# Fitting a minibinder to a bacterial DUF2442 protein

The site on this bacterial DUF2442 domain-containing protein poses a mixed chemical problem. Its helices and loops set leucines, isoleucine and methionine among lysines and acidic residues, so a binder has to cover greasy surface while leaving charged groups with water or a partner.

Target sequence: MAKLISVSPLGKDKIYLKYDDELEGEYSLVKLMTKLEYKELLDETMFNSVSVCPKTNDVTWSNGNLICKNALHKQLELLQMARNIGLDLNKL

Starting minibinder, 64 residues: MNEKELKKRFEKLKEKAKELLKDTDIEFSEEWFDEIFKQIIEEKGEEALEQFIKDLEDFIKKNQ

A model of the two together, with the target as the first chain:
């Protein structure tokens, strides 16, 4: 499976992901942040703590929240497919 | 292939894609896929839908 190279915050509700298979892009966390388990990400300082977990290679925050890198890779693949045919991803 | 047949294929692939993602912290909504189908038909046409369906088939094979 592809390895997550980097993750960085974009604004207050998106992250930018880059994988070693050249897949990269923005991913919106708005829906995730409505869940009780992820409510602390609404705090800007907590949101900006996003990083690549060195042990598991997953996306993580300083409070221990974690998102599987492979799930995000699959999501980005689907978004790239939509982008490739010229769809307006802002309407999704 | 006509739009009705393409919609039937899209619906089957949507269900397979949802199954691939069901055990993650993040999930695709049925609404997301339905909006994709709608945008393609309304703004791009059947040729673009055929291409997206082919790409979705490949995605499913790659990620099984």
């Amino acid at each position: 499976m592809a390895k997550l190279i980097s993750v960085s915050p974009l604004g207050k509700d998106k992250i930018y992901l880059k994988y070693d298979d050249e897949l990269e892009g923005e991913y919106s966390l708005v829906k995730l942040m409505t869940k009780l388990e992820y409510k602390e990400l609404l705090d800007e300082t907590m949101f900006n703590s996003v990083s690549v977990c060195p042990k598991t290679n997953d996306v993580t925050w300083s409070n221990g929240n974690l998102i599987c890198k492979n799930a995000l890779h699959k999501q980005l693949e689907l978004l790239q497919m939509a982008r490739n045919i010229g769809l307006d991803l802002n309407k999704l | 292939m006509n739009e009705k047949e393409l919609k039937k294929r899209f619906e089957k692939l949507k269900e397979k894609a949802k199954e691939l993602l069901k055990d993650t912290d993040i999930e695709f909504s049925e609404e997301w896929f339905d909006e994709i189908f709608k945008q393609i038909i309304e703004e791009k046409g059947e040729e673009a839908l055929e291409q997206f369906i082919k790409d979705l088939e490949d995605f499913i094979k790659k990620n099984q």

All structures and binding changes described here are computed predictions, not experimental observations. Each round mutates the parent, the best design so far, which is replaced only when a variant ranks higher. Residues belong to the binder unless identified as the target's.

## Round 1: Lys21, Tyr44 and Glu56

With lysine in place of Leu21, tyrosine in place of Lys44 and glutamate in place of Leu56, the design ranks far lower. The original residues, one on each helix, touch target Lys74, Gly86 and Met81 respectively, but the variant cannot be placed reliably. Putting charges at two leucine positions may disrupt hydrophobic packing.

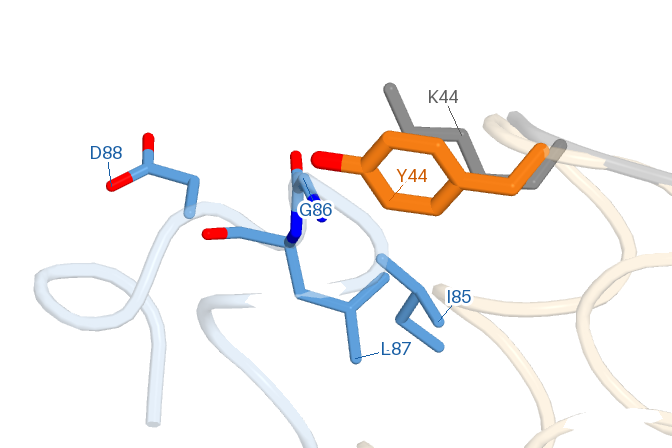
Tyrosine (orange) in place of Lys44 (gray), overlaid on the parent's pose, with target Ile85, Gly86, Leu87 and Asp88 in blue. Only one of the repeated predictions is pictured each time, with dashes for its possible hydrogen bonds; some don't hold up in repeat predictions, and the text doesn't count them.

## Round 2: Val40

Valine in place of Ile40 lowers predicted affinity. This helix 2 position still meets target Ile85 and Leu87, although helix 3 loses contacts with target Met81 and Ala82. Valine is one carbon smaller and probably fills the space less well.

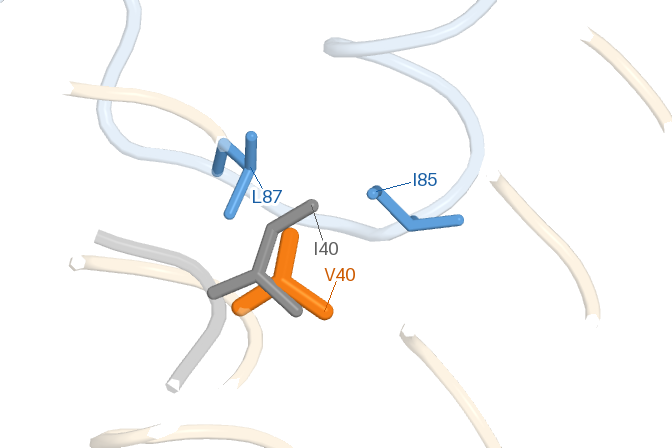
Valine in place of Ile40, with target Ile85 and Leu87.

## Round 3: Ala28, Leu35 and Phe40

The calculation strongly disfavors combining alanine in place of Phe28, leucine in place of Glu35 and phenylalanine in place of Ile40. Removing the ring from loop position 28 sacrifices packing against target Gln75 and Leu78, and Asp25 loses its hydrogen bonds to the target. Positions 35 and 40 keep their partners. Lost loop contacts or crowding at 40 could be responsible.

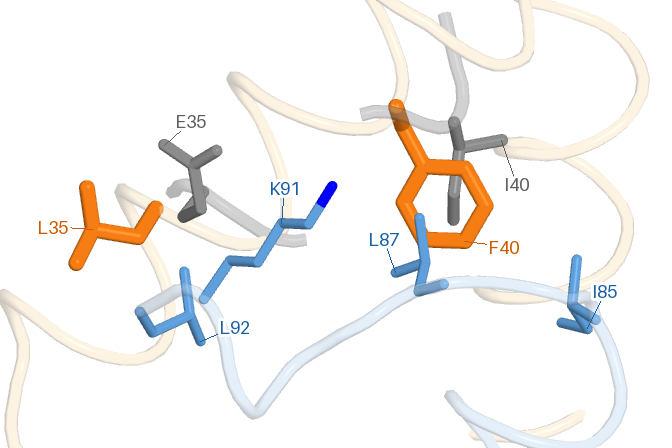
Phenylalanine in place of Ile40 and leucine in place of Glu35, with target Ile85, Leu87 and Leu92.

## Round 4: Thr25, Tyr28 and Phe44

Threonine in place of Asp25, tyrosine in place of Phe28 and phenylalanine in place of Lys44 together rank lower. Tyr28 adds hydrogen bonds to target Gln75, and Phe44 spreads over target Ile85 through Leu87. However, position 25 gives up hydrogen bonds to target Lys35 and Tyr38, which may outweigh those gains.

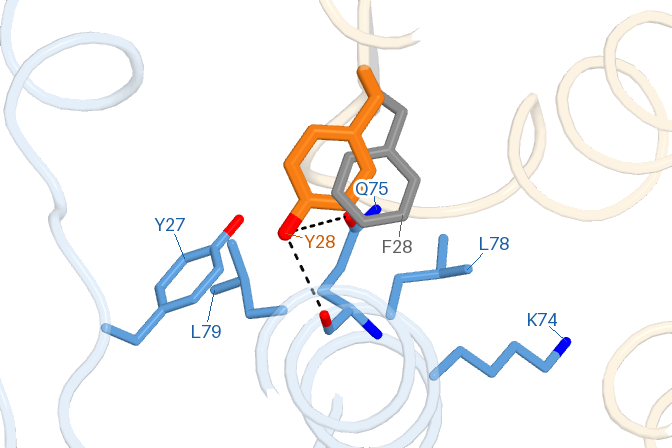
Tyrosine in place of Phe28, with target Gln75 and Leu78.

## Round 5: Lys29, Asp39 and Tyr44

Predicted affinity is far lower with lysine in place of Ser29, aspartate in place of Gln39 and tyrosine in place of Lys44. No dependable binding geometry emerges. In the parent, loop residue Ser29 grazes target Lys31 and Gln39 hydrogen-bonds to the backbone of target Asp88, so both new charges might face repulsion.

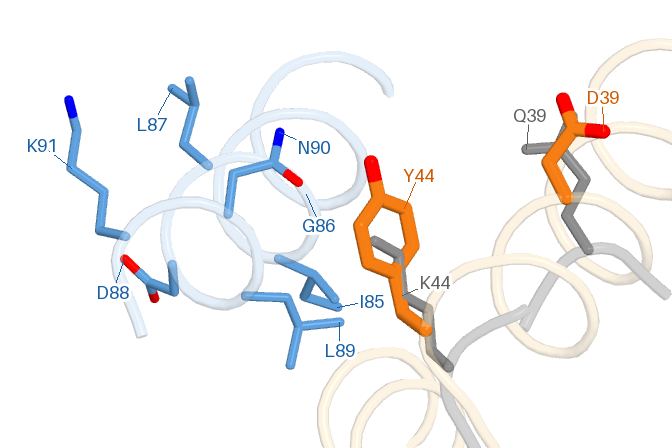
Tyrosine in place of Lys44 and aspartate in place of Gln39, with target Ile85 through Lys91.

## Round 6: Phe35 and Glu40

Pairing phenylalanine in place of Glu35 with glutamate in place of Ile40 is predicted to be very harmful. The complex is too uncertain to read contacts from. A carboxylate would plausibly be costly to bury against target Ile85 and Leu87, though the new ring near target Leu92 may also contribute.

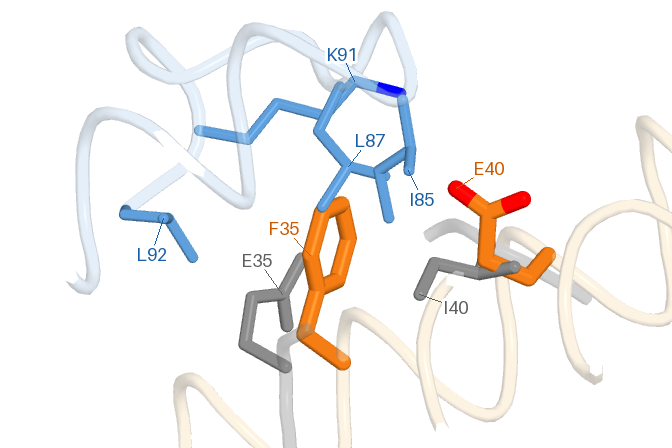
Glutamate in place of Ile40 and phenylalanine in place of Glu35, with target Ile85, Leu87 and Leu92.

## Round 7: Met32, Met35 and Tyr56

A variant with methionine in place of both Trp32 and Glu35, and tyrosine in place of Leu56, ranks lower. On helix 2, Trp32 covers target Leu78, Leu79 and Leu92, whereas Met32 only skims the surface. Met35 retains target Leu92 and Tyr56 adds target Leu78, perhaps too little to replace the broad indole ring.

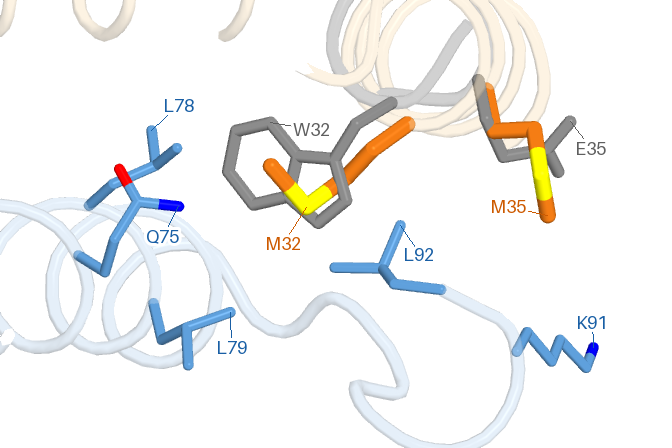
Methionine in place of Trp32 and Glu35, with target Leu78, Leu79 and Leu92.

## Round 8: Arg62

Arginine in place of Lys62 ranks higher and is carried forward. Either residue forms a salt bridge from helix 3 to target Glu77, but the flat guanidinium group may pair better with the carboxylate. Elsewhere, Phe33 reaches target Leu78 while Phe28 eases away from target Gln75.

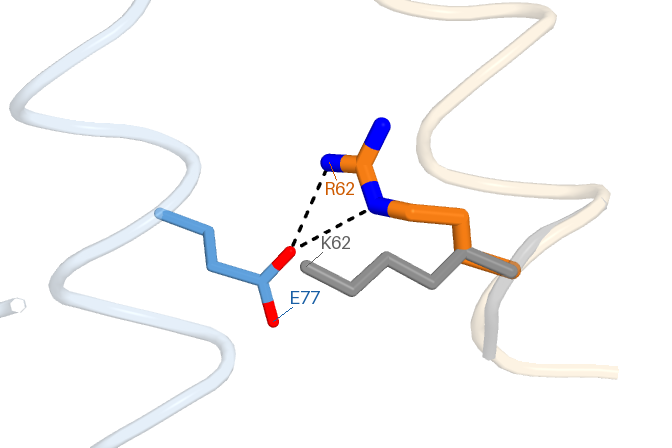
Arginine in place of Lys62, with target Glu77.

## Round 9: Val28 and Met39

Valine in place of Phe28 together with methionine in place of Gln39 is favored by the calculation, and both join the parent. Phe28 makes only marginal contact at this stage, whereas Val28 rests on target Leu78. Met39 trades the hydrogen bond to target Asp88 for added packing against target Leu87 and Leu92. Either mutation could improve the hydrophobic fit.

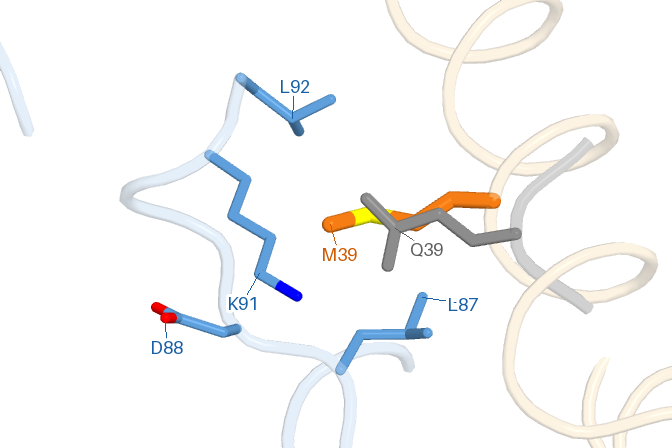
Methionine in place of Gln39, with target Leu87, Asp88, Lys91 and Leu92.

## Round 10: Asp40

With aspartate in place of Ile40, predicted affinity is much lower. Packing against target Ile85 and Leu87 disappears, as does the salt bridge from Glu43 to target Lys91. This single mutation supports the suspicion from round 6 that the patch tolerates an acid poorly.

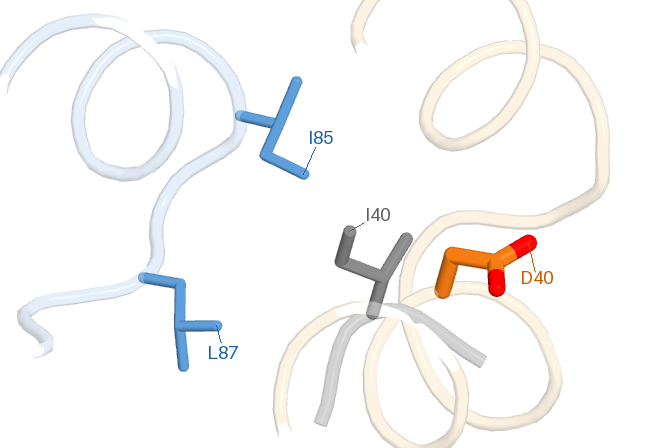
Aspartate in place of Ile40, with target Ile85 and Leu87.

## Round 11: Thr20, Phe26 and Pro36

Threonine in place of Leu20, phenylalanine in place of Ile26 and proline in place of Ile36 rank far lower as a set. Thr20's backbone hydrogen-bonds to target Lys74, and Phe26 extends the loop's contacts to target Leu29 and Leu32. Pro36, however, nearly loses target Leu87. Lacking an amide hydrogen, proline may distort helix 2, whose Met39 and Glu43 both release target Lys91.

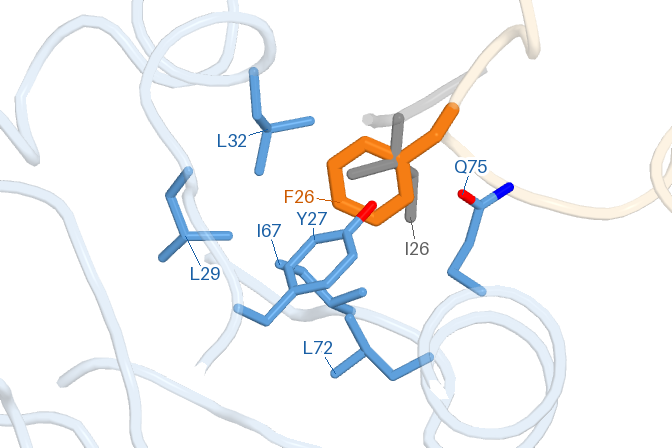
Phenylalanine in place of Ile26, with target Tyr27, Leu29, Leu32 and Leu72.

## Round 12: Tyr52

The calculation disfavors tyrosine in place of Phe52. The helix 3 ring still lies against target Met81, Ala82 and Ile85, while Lys44 and Gln51 each lose a contact. The likely cost is taking a hydroxyl out of water into nonpolar surroundings.

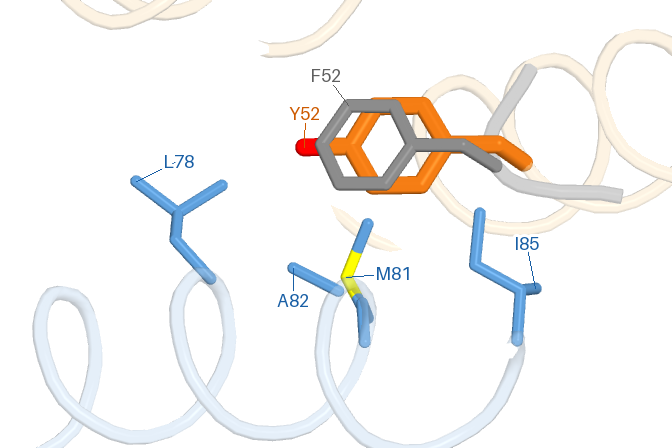
Tyrosine in place of Phe52, with target Met81, Ala82 and Ile85.

## Round 13: Tyr27 and Pro62

Tyrosine in place of Glu27 plus proline in place of Arg62 is predicted to be severely harmful. Loop position 27 only brushes the target in either form. Proline removes the salt bridge to target Glu77 and probably disturbs the end of helix 3, where Asn63 loses target Lys74.

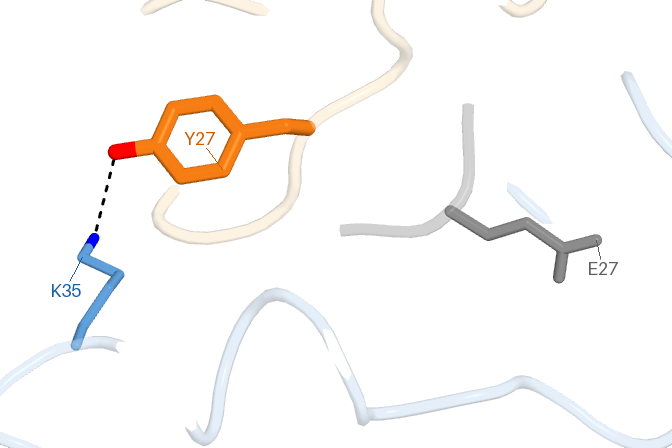
Tyrosine in place of Glu27, with target Lys35 and the parent overlaid on the new pose.

## Round 14: Phe21

Phenylalanine in place of Leu21 leaves the ranking about level, so the parent stays. Leucine touches target Lys74, and the ring adds target Ala71, Gln75 and Leu78. Contacts lost by Phe33 and Lys44 may cancel the benefit of this larger footprint.

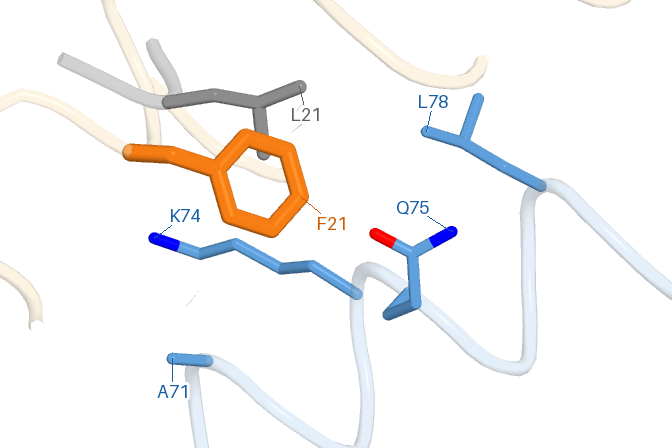
Phenylalanine in place of Leu21, with target Ala71, Lys74, Gln75 and Leu78.

## Round 15: Pro25, Asp29 and Met48

Predicted affinity is higher with proline in place of Asp25, aspartate in place of Ser29 and methionine in place of Ala48, and all are kept. In the loop, Pro25 exchanges a backbone hydrogen bond to target Lys35 for one to target Gln75 and nestles against target Tyr27, Ile67, Ala71 and Leu72. Asp29 forms a salt bridge with target Lys31. On helix 3, Met48 covers target Ile85, which alanine scarcely reaches. Any of these could contribute.

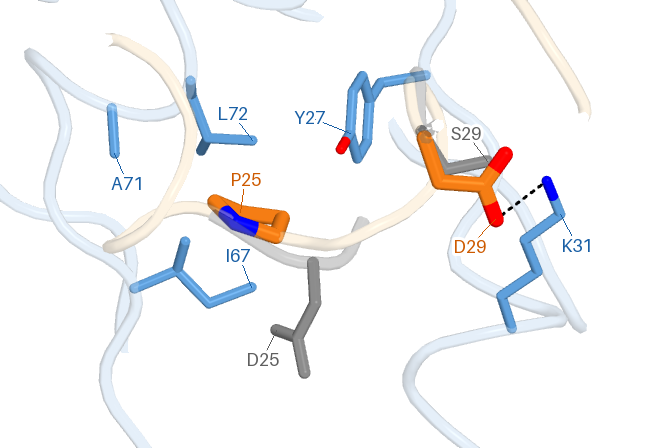
Proline in place of Asp25 and aspartate in place of Ser29, with target Tyr27, Lys31 and Leu72 and the parent overlaid on the new pose.

## Round 16: Gly26, Asn55 and Trp59

Glycine in place of Ile26, asparagine in place of Asp55 and tryptophan in place of Phe59 are jointly predicted to be helpful, giving a new parent. On helix 3, Trp59 keeps the old ring's partners, adds target Met81, and hydrogen-bonds to target Glu77 and the backbone of target Lys74. Asn55 stays on target Met81, while Gly26 surrenders packing against target Lys31, Leu32 and Lys35. The indole is an attractive explanation, but glycine might also relax the loop.

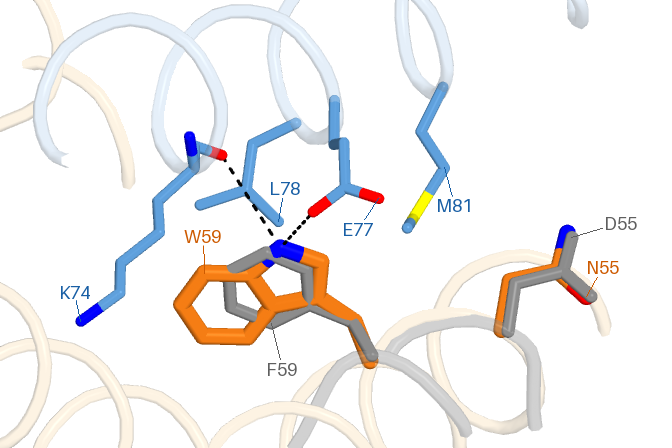
Tryptophan in place of Phe59 and asparagine in place of Asp55, with target Lys74, Glu77 and Met81.

## Round 17: Arg31 and Asp35

Arginine in place of Glu31 with aspartate in place of Glu35 is predicted to be harmless but no better, and neither is kept. Asp35 still touches target Leu92. Arg31 loses the salt bridge to target Lys31, which may matter little because Asp29 also pairs with that lysine.

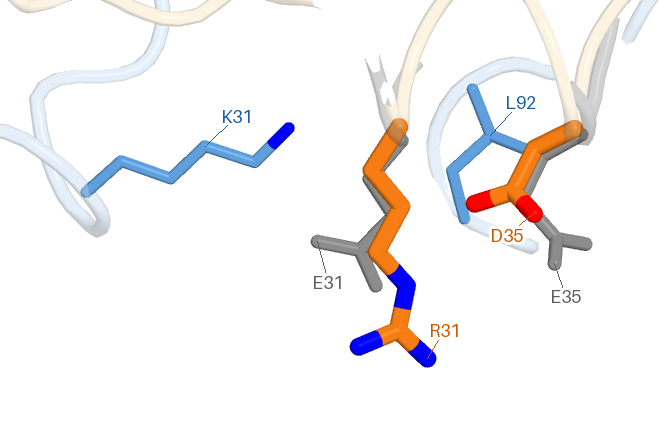
Aspartate in place of Glu35 and arginine in place of Glu31, with target Lys31 and Leu92.

## Round 18: Asn21 and Glu29

With asparagine in place of Leu21 and glutamate in place of Asp29, the design ranks lower. Glu29 preserves the salt bridge, but Asn21 no longer sits firmly against target Lys74, and Glu27's backbone loses hydrogen bonds to target Lys31 and Gln75. Poorer helix 1 packing or a shifted loop could explain the drop.

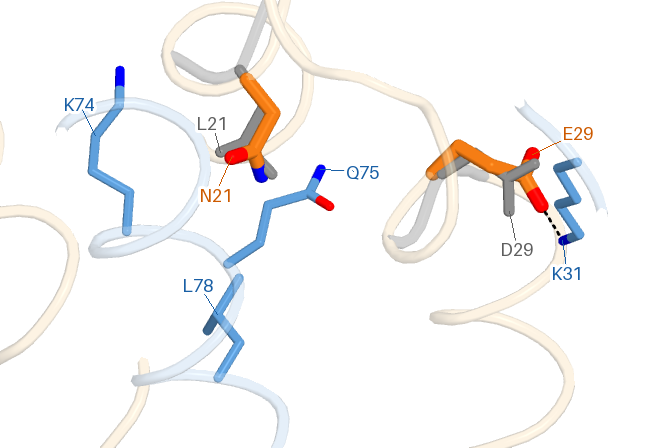
Asparagine in place of Leu21 and glutamate in place of Asp29, with target Lys31 and Lys74.

## The resulting design

The best design comes from round 16 and ranks far higher than the start. It carries Pro25, Gly26, Val28, Asp29, Met39, Met48, Asn55, Trp59 and Arg62.

Final sequence: MNEKELKKRFEKLKEKAKELLKDTPGEVDEEWFDEIFKMIIEEKGEEMLEQFIKNLEDWIKRNQ

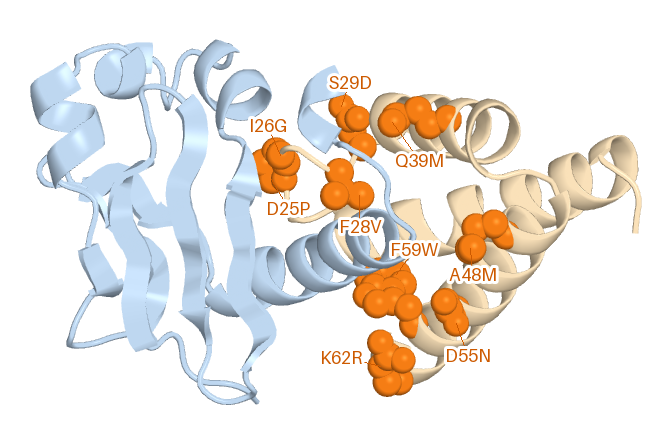
The final complex, with the target pale blue, the binder pale orange and side chains that differ from the start as orange spheres.

## What this target wants

The predictions favor a nonpolar center. Trp32 covers target Leu78, Leu79 and Ala82, while Ile36, Met39, Ile40, Met48 and Phe52 together cover target Met81, Ile85, Leu87 and Leu92. Single mutations give the firmest evidence: isoleucine is preferred to valine or aspartate at 40, and phenylalanine to tyrosine at 52.

Around that center they favor complementary polar groups, with Arg62 and the Trp59 indole facing target Glu77, and Asp29 facing target Lys31. The favored loop contains Pro25, Gly26 and Val28 and offers backbone hydrogen bonds to target Gln75. Apart from Arg62, the retained mutations arrive in groups, so their individual worth is uncertain.

The calculation argues against an acid at 40 and, less directly, against proline within helices 2 and 3, polar residues at 21 and loss of the ring at 32. Extra contacts alone do not ensure higher predicted affinity, since a gain at one position often comes with a loss at another.